Side-chain preferences of a nanobody against a DUF3562 protein

A helical tyrosine, offering both an aromatic face and a hydroxyl group, sits in the middle of this site on a DUF3562 domain-containing protein from Mycobacteriaceae. Nothing here comes from a lab: the structures and the outcomes are all computed predictions.

Target sequence: MTGAKNNGRLTTVIALTEQQIIDQLTQRLADAHSDIEPALVAKVVYAQYARFEGLPIRDYVPLFVERNAAAELTKRTA

Starting nanobody: EVQLVESGGGVVQPGGSLRLSCAASGFTDGIPVSYWYRQAAGIERELIASITFDGDTRYVDSVKGRFTISRDNSENTMYLQMNSLRAEDTGLYYCAAIALERGTLSFTRYWGQGTLVTVSS

In silico complex, binder last:
Amino acid sequence: MTGAKNNGRLTTVIALTEQQIIDQLTQRLADAHSDIEPALVAKVVYAQYARFEGLPIRDYVPLFVERNAAAELTKRTA
Amino acid sequence: EVQLVESGGGVVQPGGSLRLSCAASGFTDGIPVSYWYRQAAGIERELIASITFDGDTRYVDSVKGRFTISRDNSENTMYLQMNSLRAEDTGLYYCAAIALERGTLSFTRYWGQGTLVTVSS
Repeated sequence: MTGAKNNGRLTTVIALTEQQIIDQLTQRLADAHSDIEPALVAKVVYAQYARFEGLPIRDYVPLFVERNAAAELTKRTA
Repeated sequence: EVQLVESGGGVVQPGGSLRLSCAASGFTDGIPVSYWYRQAAGIERELIASITFDGDTRYVDSVKGRFTISRDNSENTMYLQMNSLRAEDTGLYYCAAIALERGTLSFTRYWGQGTLVTVSS
């Protein structure tokens, strides 16, 4: 992870989109839950993500998605 | 191939009802979430309702209490029941769904062609 220069404050070129952030956390959760099919991990993540569709304040969406999805996946662990 | 096909649009009077259907085909890994959007002339397409694979539903305030989203998992079909229709509900209604891109853990949003709803007296 790298930040923009102090004087620039331009983050659009180096910033991840919201979807890219969700894709990255999906991969982290798939890696952490190796006993669960990766496609099912992704499905659980995107069901959680959908709960925030259309909401105006989105700064914490990936945090909540990851926490909620992790809790769901733990219930499915053998 | 992934397809979403809407049906059920038409012309109704204010206060009337319509039921929209969205039939999905070609989805191999299931559909984690599906949506209804609408677009009125001169306005950006707006989300109006969503439903997850486990049945959680959400609505924007302008349709709460009037519209109901549902899905039939056995037929891979999503519905939007629209009651107490108003002139402001006129627009093109799209279903959308998210599915995995083949060979990835990345979901892609797919859109139907839209079905027109006209509410006029």

Numbering runs sequentially along each chain, not by an antibody scheme, and every substitution is in the binder. At the start, the target's tyrosine, Tyr46, touches binder Pro32, Ile98 and Phe107. Binder Phe53 rests against the same helix, while binder Arg109 forms a salt bridge with Glu53 in a target loop.

The first variant, D54H+S106Y, ranks worse than the start. Binder Asp54 in CDR2 has no stable target contact, whereas Ser106 in CDR3 hydrogen bonds to target Asp23. Tyrosine may be too long to replace that bond, but the variant has no reliable pose, and either substitution could be responsible.

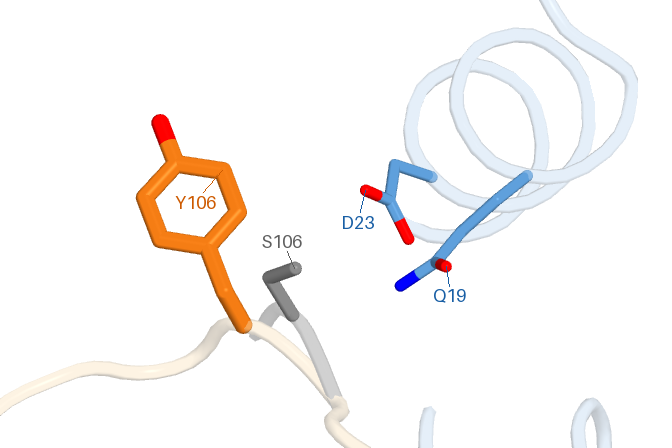
S106Y overlaid on the earlier pose, with the old side chain gray, the new one orange, and target Gln19 and Asp23 blue. These views use one predicted model apiece and draw its polar contacts as dashes; only those that persist from model to model count as bonds in the text.

R58E+R109K scores below the starting design. Binder Arg58 in CDR2 lies against target Arg51, so glutamate would seem a better charge match. Lysine at 109 keeps the positive charge but lacks the forked guanidinium group that suits target Glu53. That loss may outweigh any gain, though the pose is too uncertain to tell.

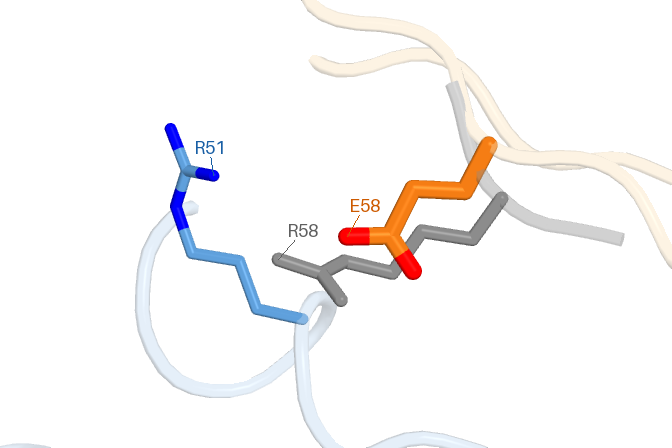
R58E beside target Arg51.

P32A is predicted to strengthen binding and becomes the best design so far. In CDR1, the proline touches target Lys43 and Tyr46; alanine keeps only the Lys43 contact, and binder Ser106 loses its hydrogen bond to target Asp23. The contacts do not explain the gain. Perhaps removing the rigid ring lets the loop settle more comfortably.

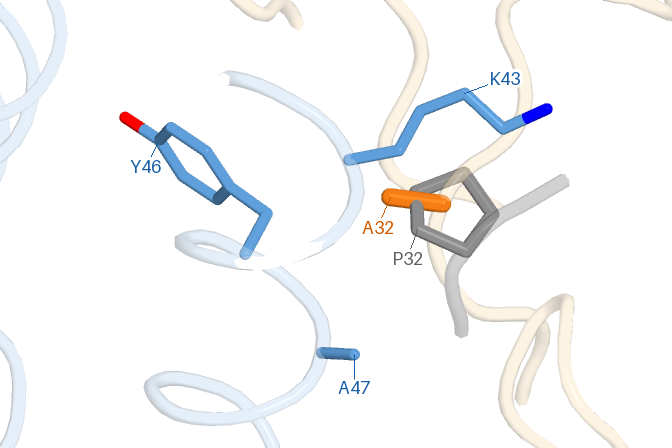
P32A with target Lys43, Tyr46 and Ala47.

Added to that design, I31W+F53Q is strongly disfavored by the calculation. Binder Ile31 only grazes target Lys43, but Phe53 in CDR2 covers target Leu40, Lys43, Val44 and Ala47. Polar glutamine is probably a poor replacement on this largely nonpolar patch, although the bulky tryptophan could also contribute. No dependable pose emerges.

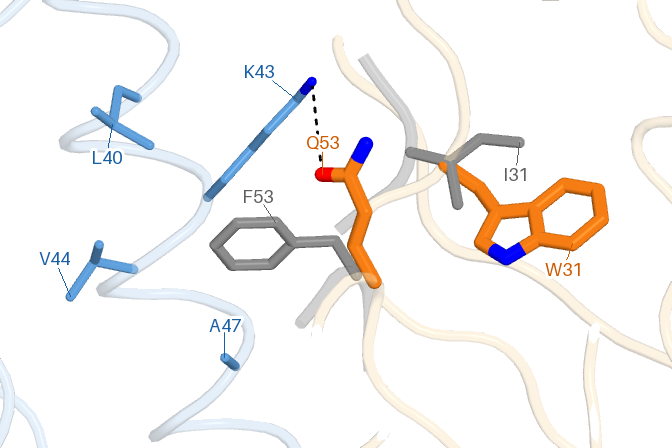
F53Q and I31W near target Leu40, Lys43, Val44 and Ala47.

With D56G+R109G, predicted binding is much weaker. Binder Asp56 in CDR2 makes only marginal contact with target Arg51 in the best design so far, while Arg109 in CDR3 holds the salt bridge to target Glu53. Glycines remove both side chains and loosen the backbone. The nanobody's placement becomes uncertain, and the missing bridge is a plausible cause.

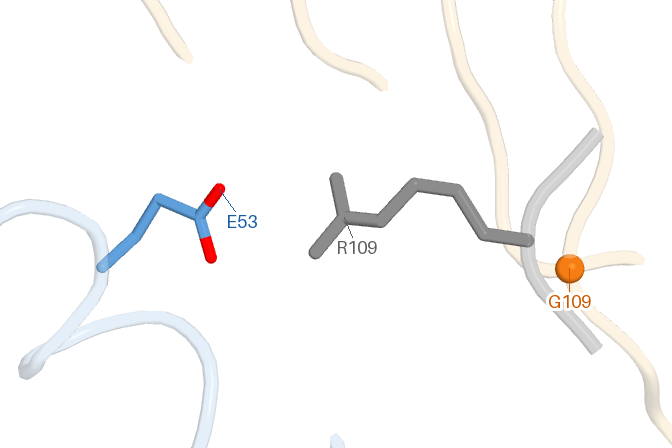
R109G superimposed on the earlier pose, next to target Glu53.

R58W, on its own, ranks worse. Tryptophan removes the like-charge pairing between binder Arg58 and target Arg51, but makes no lasting contact in its place. Relieving an apparent repulsion is evidently not enough, and a large ring may simply fit this spot poorly.

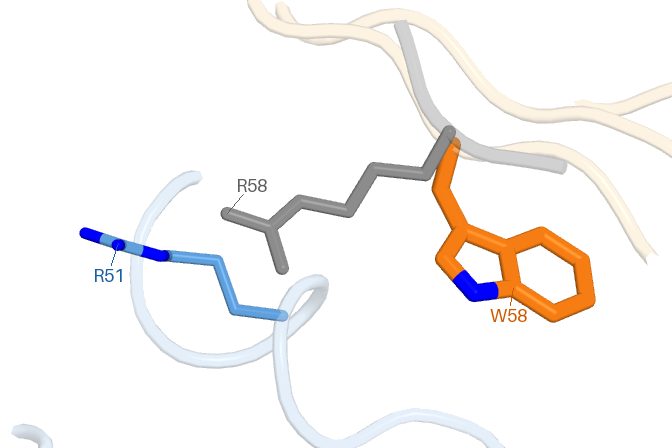
R58W and target Arg51.

D29S+R58D scores about level with the best design so far and is not kept. Binder position 29, in CDR1, hydrogen bonds to target Lys43 through the backbone, which serine does too. Aspartate at 58 forms no steady pairing with target Arg51 despite its opposite charge. Unless the substitutions offset each other, that contact looks dispensable, so its loss alone would not explain the tryptophan result.

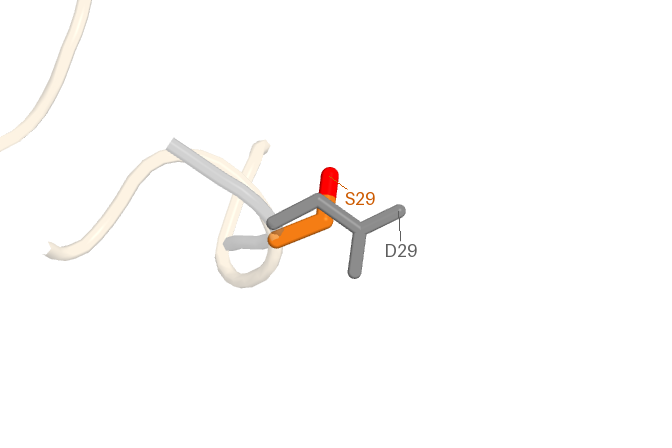
D29S, with no target residue near enough to be drawn.

A32Y+V33M is predicted to weaken binding sharply. These CDR1 neighbors sit directly on the target helix, binder Ala32 against target Lys43 and binder Val33 against target Ala50. Enlarging both probably crowds the interface, though there is no trustworthy pose to confirm it.

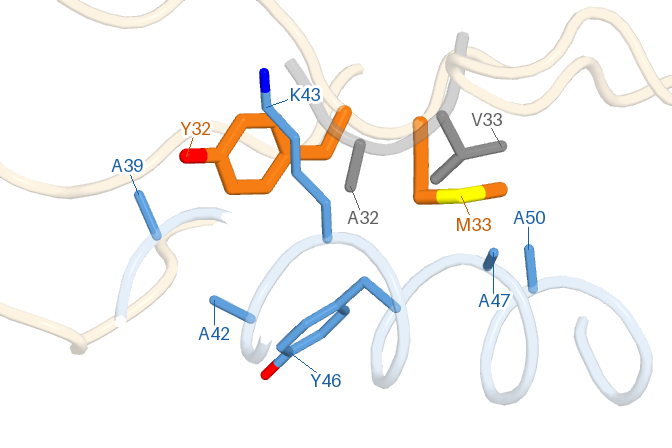
A32Y and V33M facing target Lys43, Tyr46, Ala47 and Ala50.

L105T leaves predicted binding essentially unchanged. Binder Leu105 in CDR3 touches target Pro38, and the smaller, more polar threonine gives up that contact. This bit of hydrophobic packing appears to contribute little.

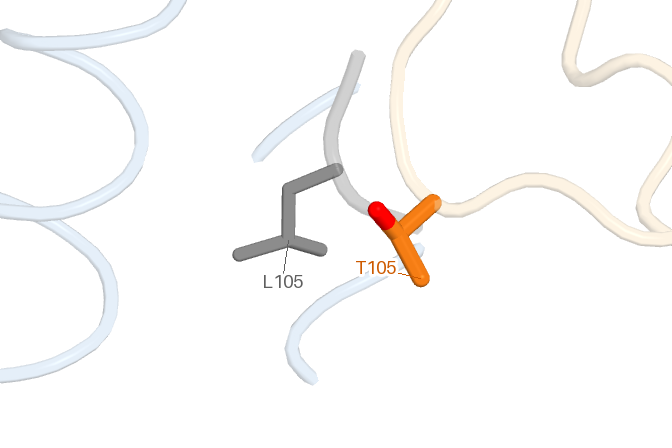
L105T, with the old binder placed on the new pose and no target residue within drawing range.

L105P also ranks about the same. Proline likewise has no persistent contact with target Pro38, and the loop seems to tolerate its restricted backbone. Leucine stays, so the best design so far still carries only P32A.

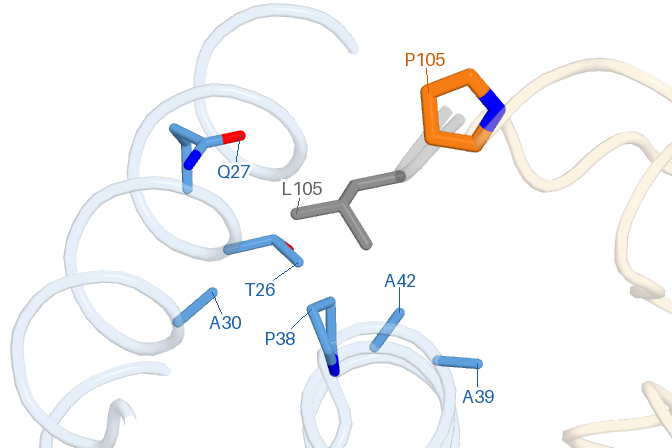
L105P with target Thr26, Gln27, Pro38 and Ala42.

D29Y+F53Q scores far below the best design so far. The modelled complex is unreliable, so the fate of the backbone bond from binder position 29 to target Lys43 is unknown. F53Q has now accompanied a large drop with different partners, which points to the ring's packing around target Val44 and Ala47, although neither variant isolates it.

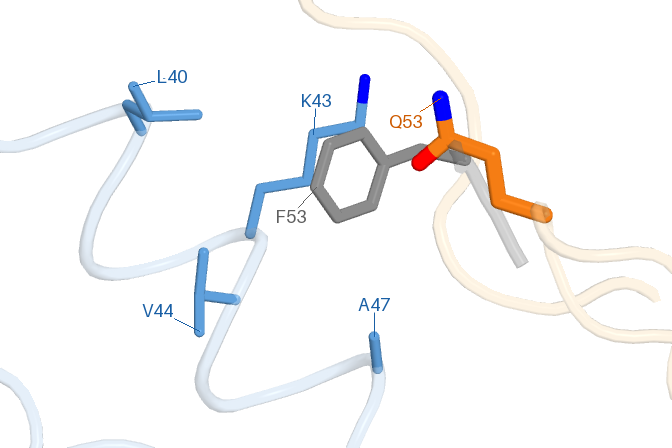
F53Q against target Leu40, Lys43, Val44 and Ala47.

T28I+I98A is favored by the calculation, and both substitutions are carried forward. Binder position 28 in CDR1 has no steady target contact before or after. At 98 in CDR3, alanine still touches target Tyr46, as isoleucine does. Meanwhile, binder Val33 gains contact with that tyrosine, and binder Leu105 reaches target Thr26 and Ala42. A smaller residue at 98 may let the surfaces come closer, but the credit belongs to the pair.

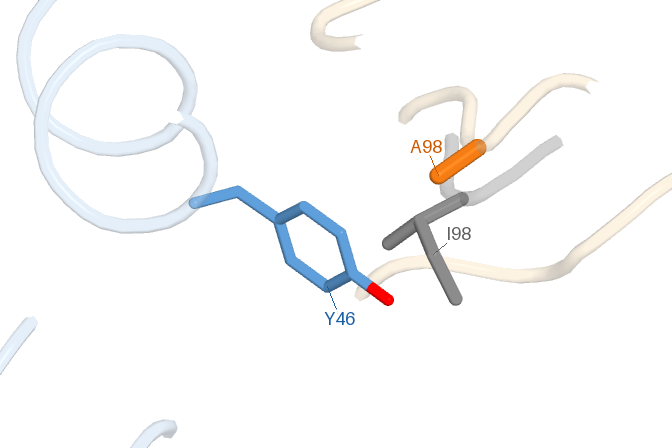
I98A beside target Tyr46.

On this new background, L105I+F107M ranks far worse. Binder Leu105 contacts target Thr26, Pro38 and Ala42, and its CDR3 neighbor Phe107 lies across target Ala42, Lys43 and Tyr46. The variant cannot be placed with confidence. Given the earlier tolerance at 105, trading a flat ring for flexible methionine is the likelier cause.

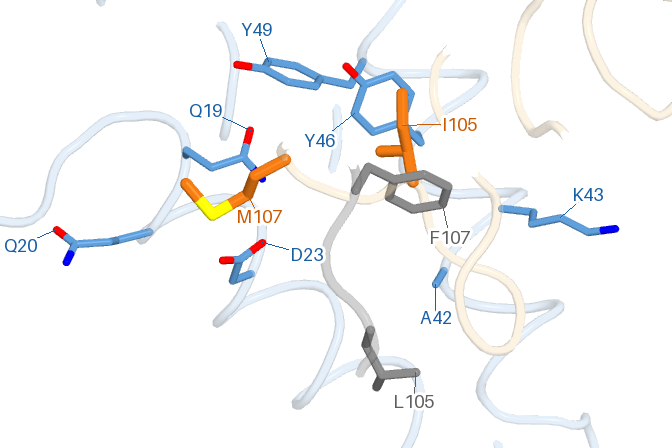
L105I and F107M overlaid on the earlier pose, with target residues including Ala42, Lys43 and Tyr46.

For T52A+S106R, predicted binding is stronger, making this the best design so far. Shortening binder Thr52 in CDR2 leaves only a glancing contact with target Ala47. Binder Ser106, whose hydrogen bond to target Asp23 has reappeared by this stage, gives way to an arginine with no regular partner. A salt bridge from binder Asp54 to target Arg76 also disappears. These losses leave the improvement unexplained.

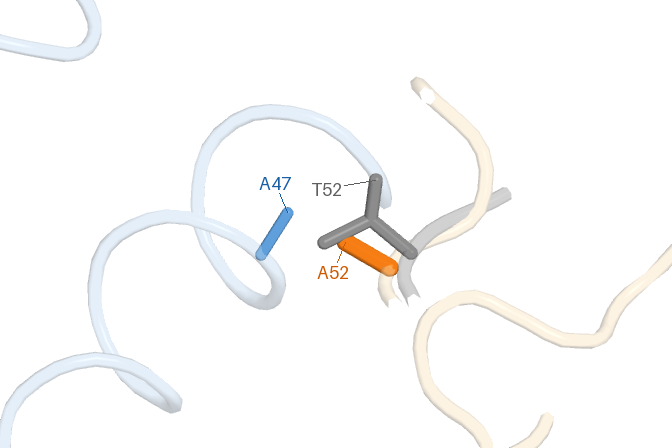
T52A next to target Ala47.

A32Q+V33M is heavily disfavored against that design. Binder Ala32 and Val33 both touch target Tyr46, and reach target Lys43 and Ala50 respectively; their longer replacements yield no convincing pose. Crowding again seems likely, but since V33M appears in both large drops here, methionine alone could account for them.

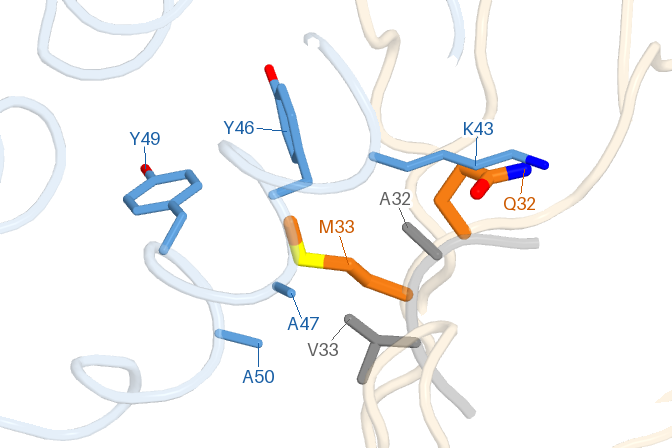
V33M and A32Q near target Lys43, Tyr46 and Ala50.

A32V+A99V is predicted to weaken binding. Valine at 32 keeps contact with target Lys43 but loses Tyr46, while position 99 in CDR3 has no consistent contact either way. Packing shifts elsewhere: binder Tyr35 and Leu100 gain target Glu53 and Ala42 respectively, while binder Leu105 and Phe107 lose target Ala42 and Lys43. Even modest added bulk may disturb how the loops sit.

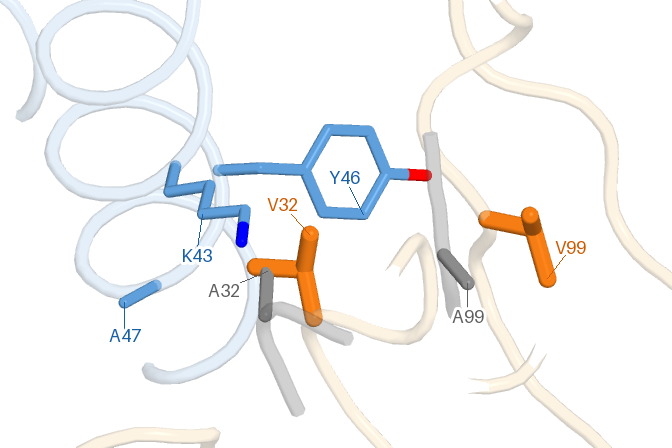
A32V and A99V with target Lys43, Tyr46 and Ala47.

A98F+R109I scores far below the best design so far. Phenylalanine puts a large ring where binder Ala98 meets target Tyr46. Isoleucine can supply neither binder Arg109's hydrogen bond to that tyrosine nor its salt bridge to target Glu53. Either change could explain the drop, and the new contacts cannot be read reliably.

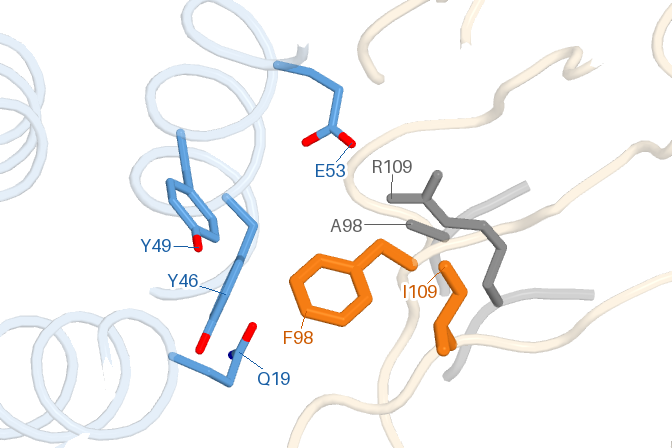
A98F and R109I among target Gln19, Tyr46, Tyr49 and Glu53.

I31W+Y35N ranks much worse. Tryptophan at 31 only brushes target Lys43, just as isoleucine does. Binder Tyr35 in CDR1 hydrogen bonds to target Glu53, and asparagine loses that contact, presumably because it is too short. That is the visible change, but I31W also features in an earlier large drop and cannot be cleared.

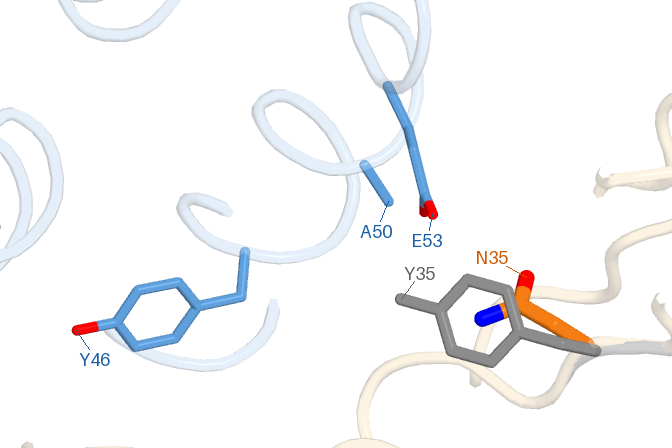
Y35N with target Tyr46, Ala50 and Glu53.

The best design overall is T28I+P32A+T52A+I98A+S106R. It ranks far better than the start, with moderate confidence in its predicted interface.

Final sequence: EVQLVESGGGVVQPGGSLRLSCAASGFIDGIAVSYWYRQAAGIERELIASIAFDGDTRYVDSVKGRFTISRDNSENTMYLQMNSLRAEDTGLYYCAAAALERGTLRFTRYWGQGTLVTVSS

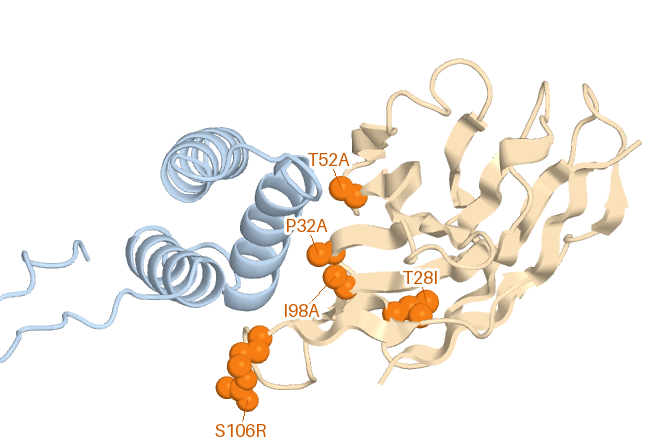
The whole final complex, with the target pale blue, the binder pale orange and side chains that differ from the start as orange spheres.

Against this target, the predictions favor aromatic rings on the helix with small residues between them. Binder Phe53 covers target Leu40, Lys43, Val44 and Ala47, and binder Phe107 covers target Ala42, Lys43 and Tyr46. Close to that tyrosine, the preferred binder residues are Ala32, Val33 and Ala98, with alanine at 32 the only gain isolated by a single substitution. Target Glu53 appears to want long polar partners: binder Arg109 for a salt bridge, and Tyr35 and framework Tyr37 for hydrogen bonds.

The calculation disfavors variants that enlarge binder positions 32, 33 or 98, replace either of those phenylalanines, or give up Tyr35 or Arg109, although this evidence comes from paired substitutions. Binder position 105 tolerates threonine or proline, while at 58 tryptophan ranks worse and an acidic residue shows no predicted benefit. The favored binder stays compact around target Tyr46, keeps its rings on the helix and holds on to target Glu53.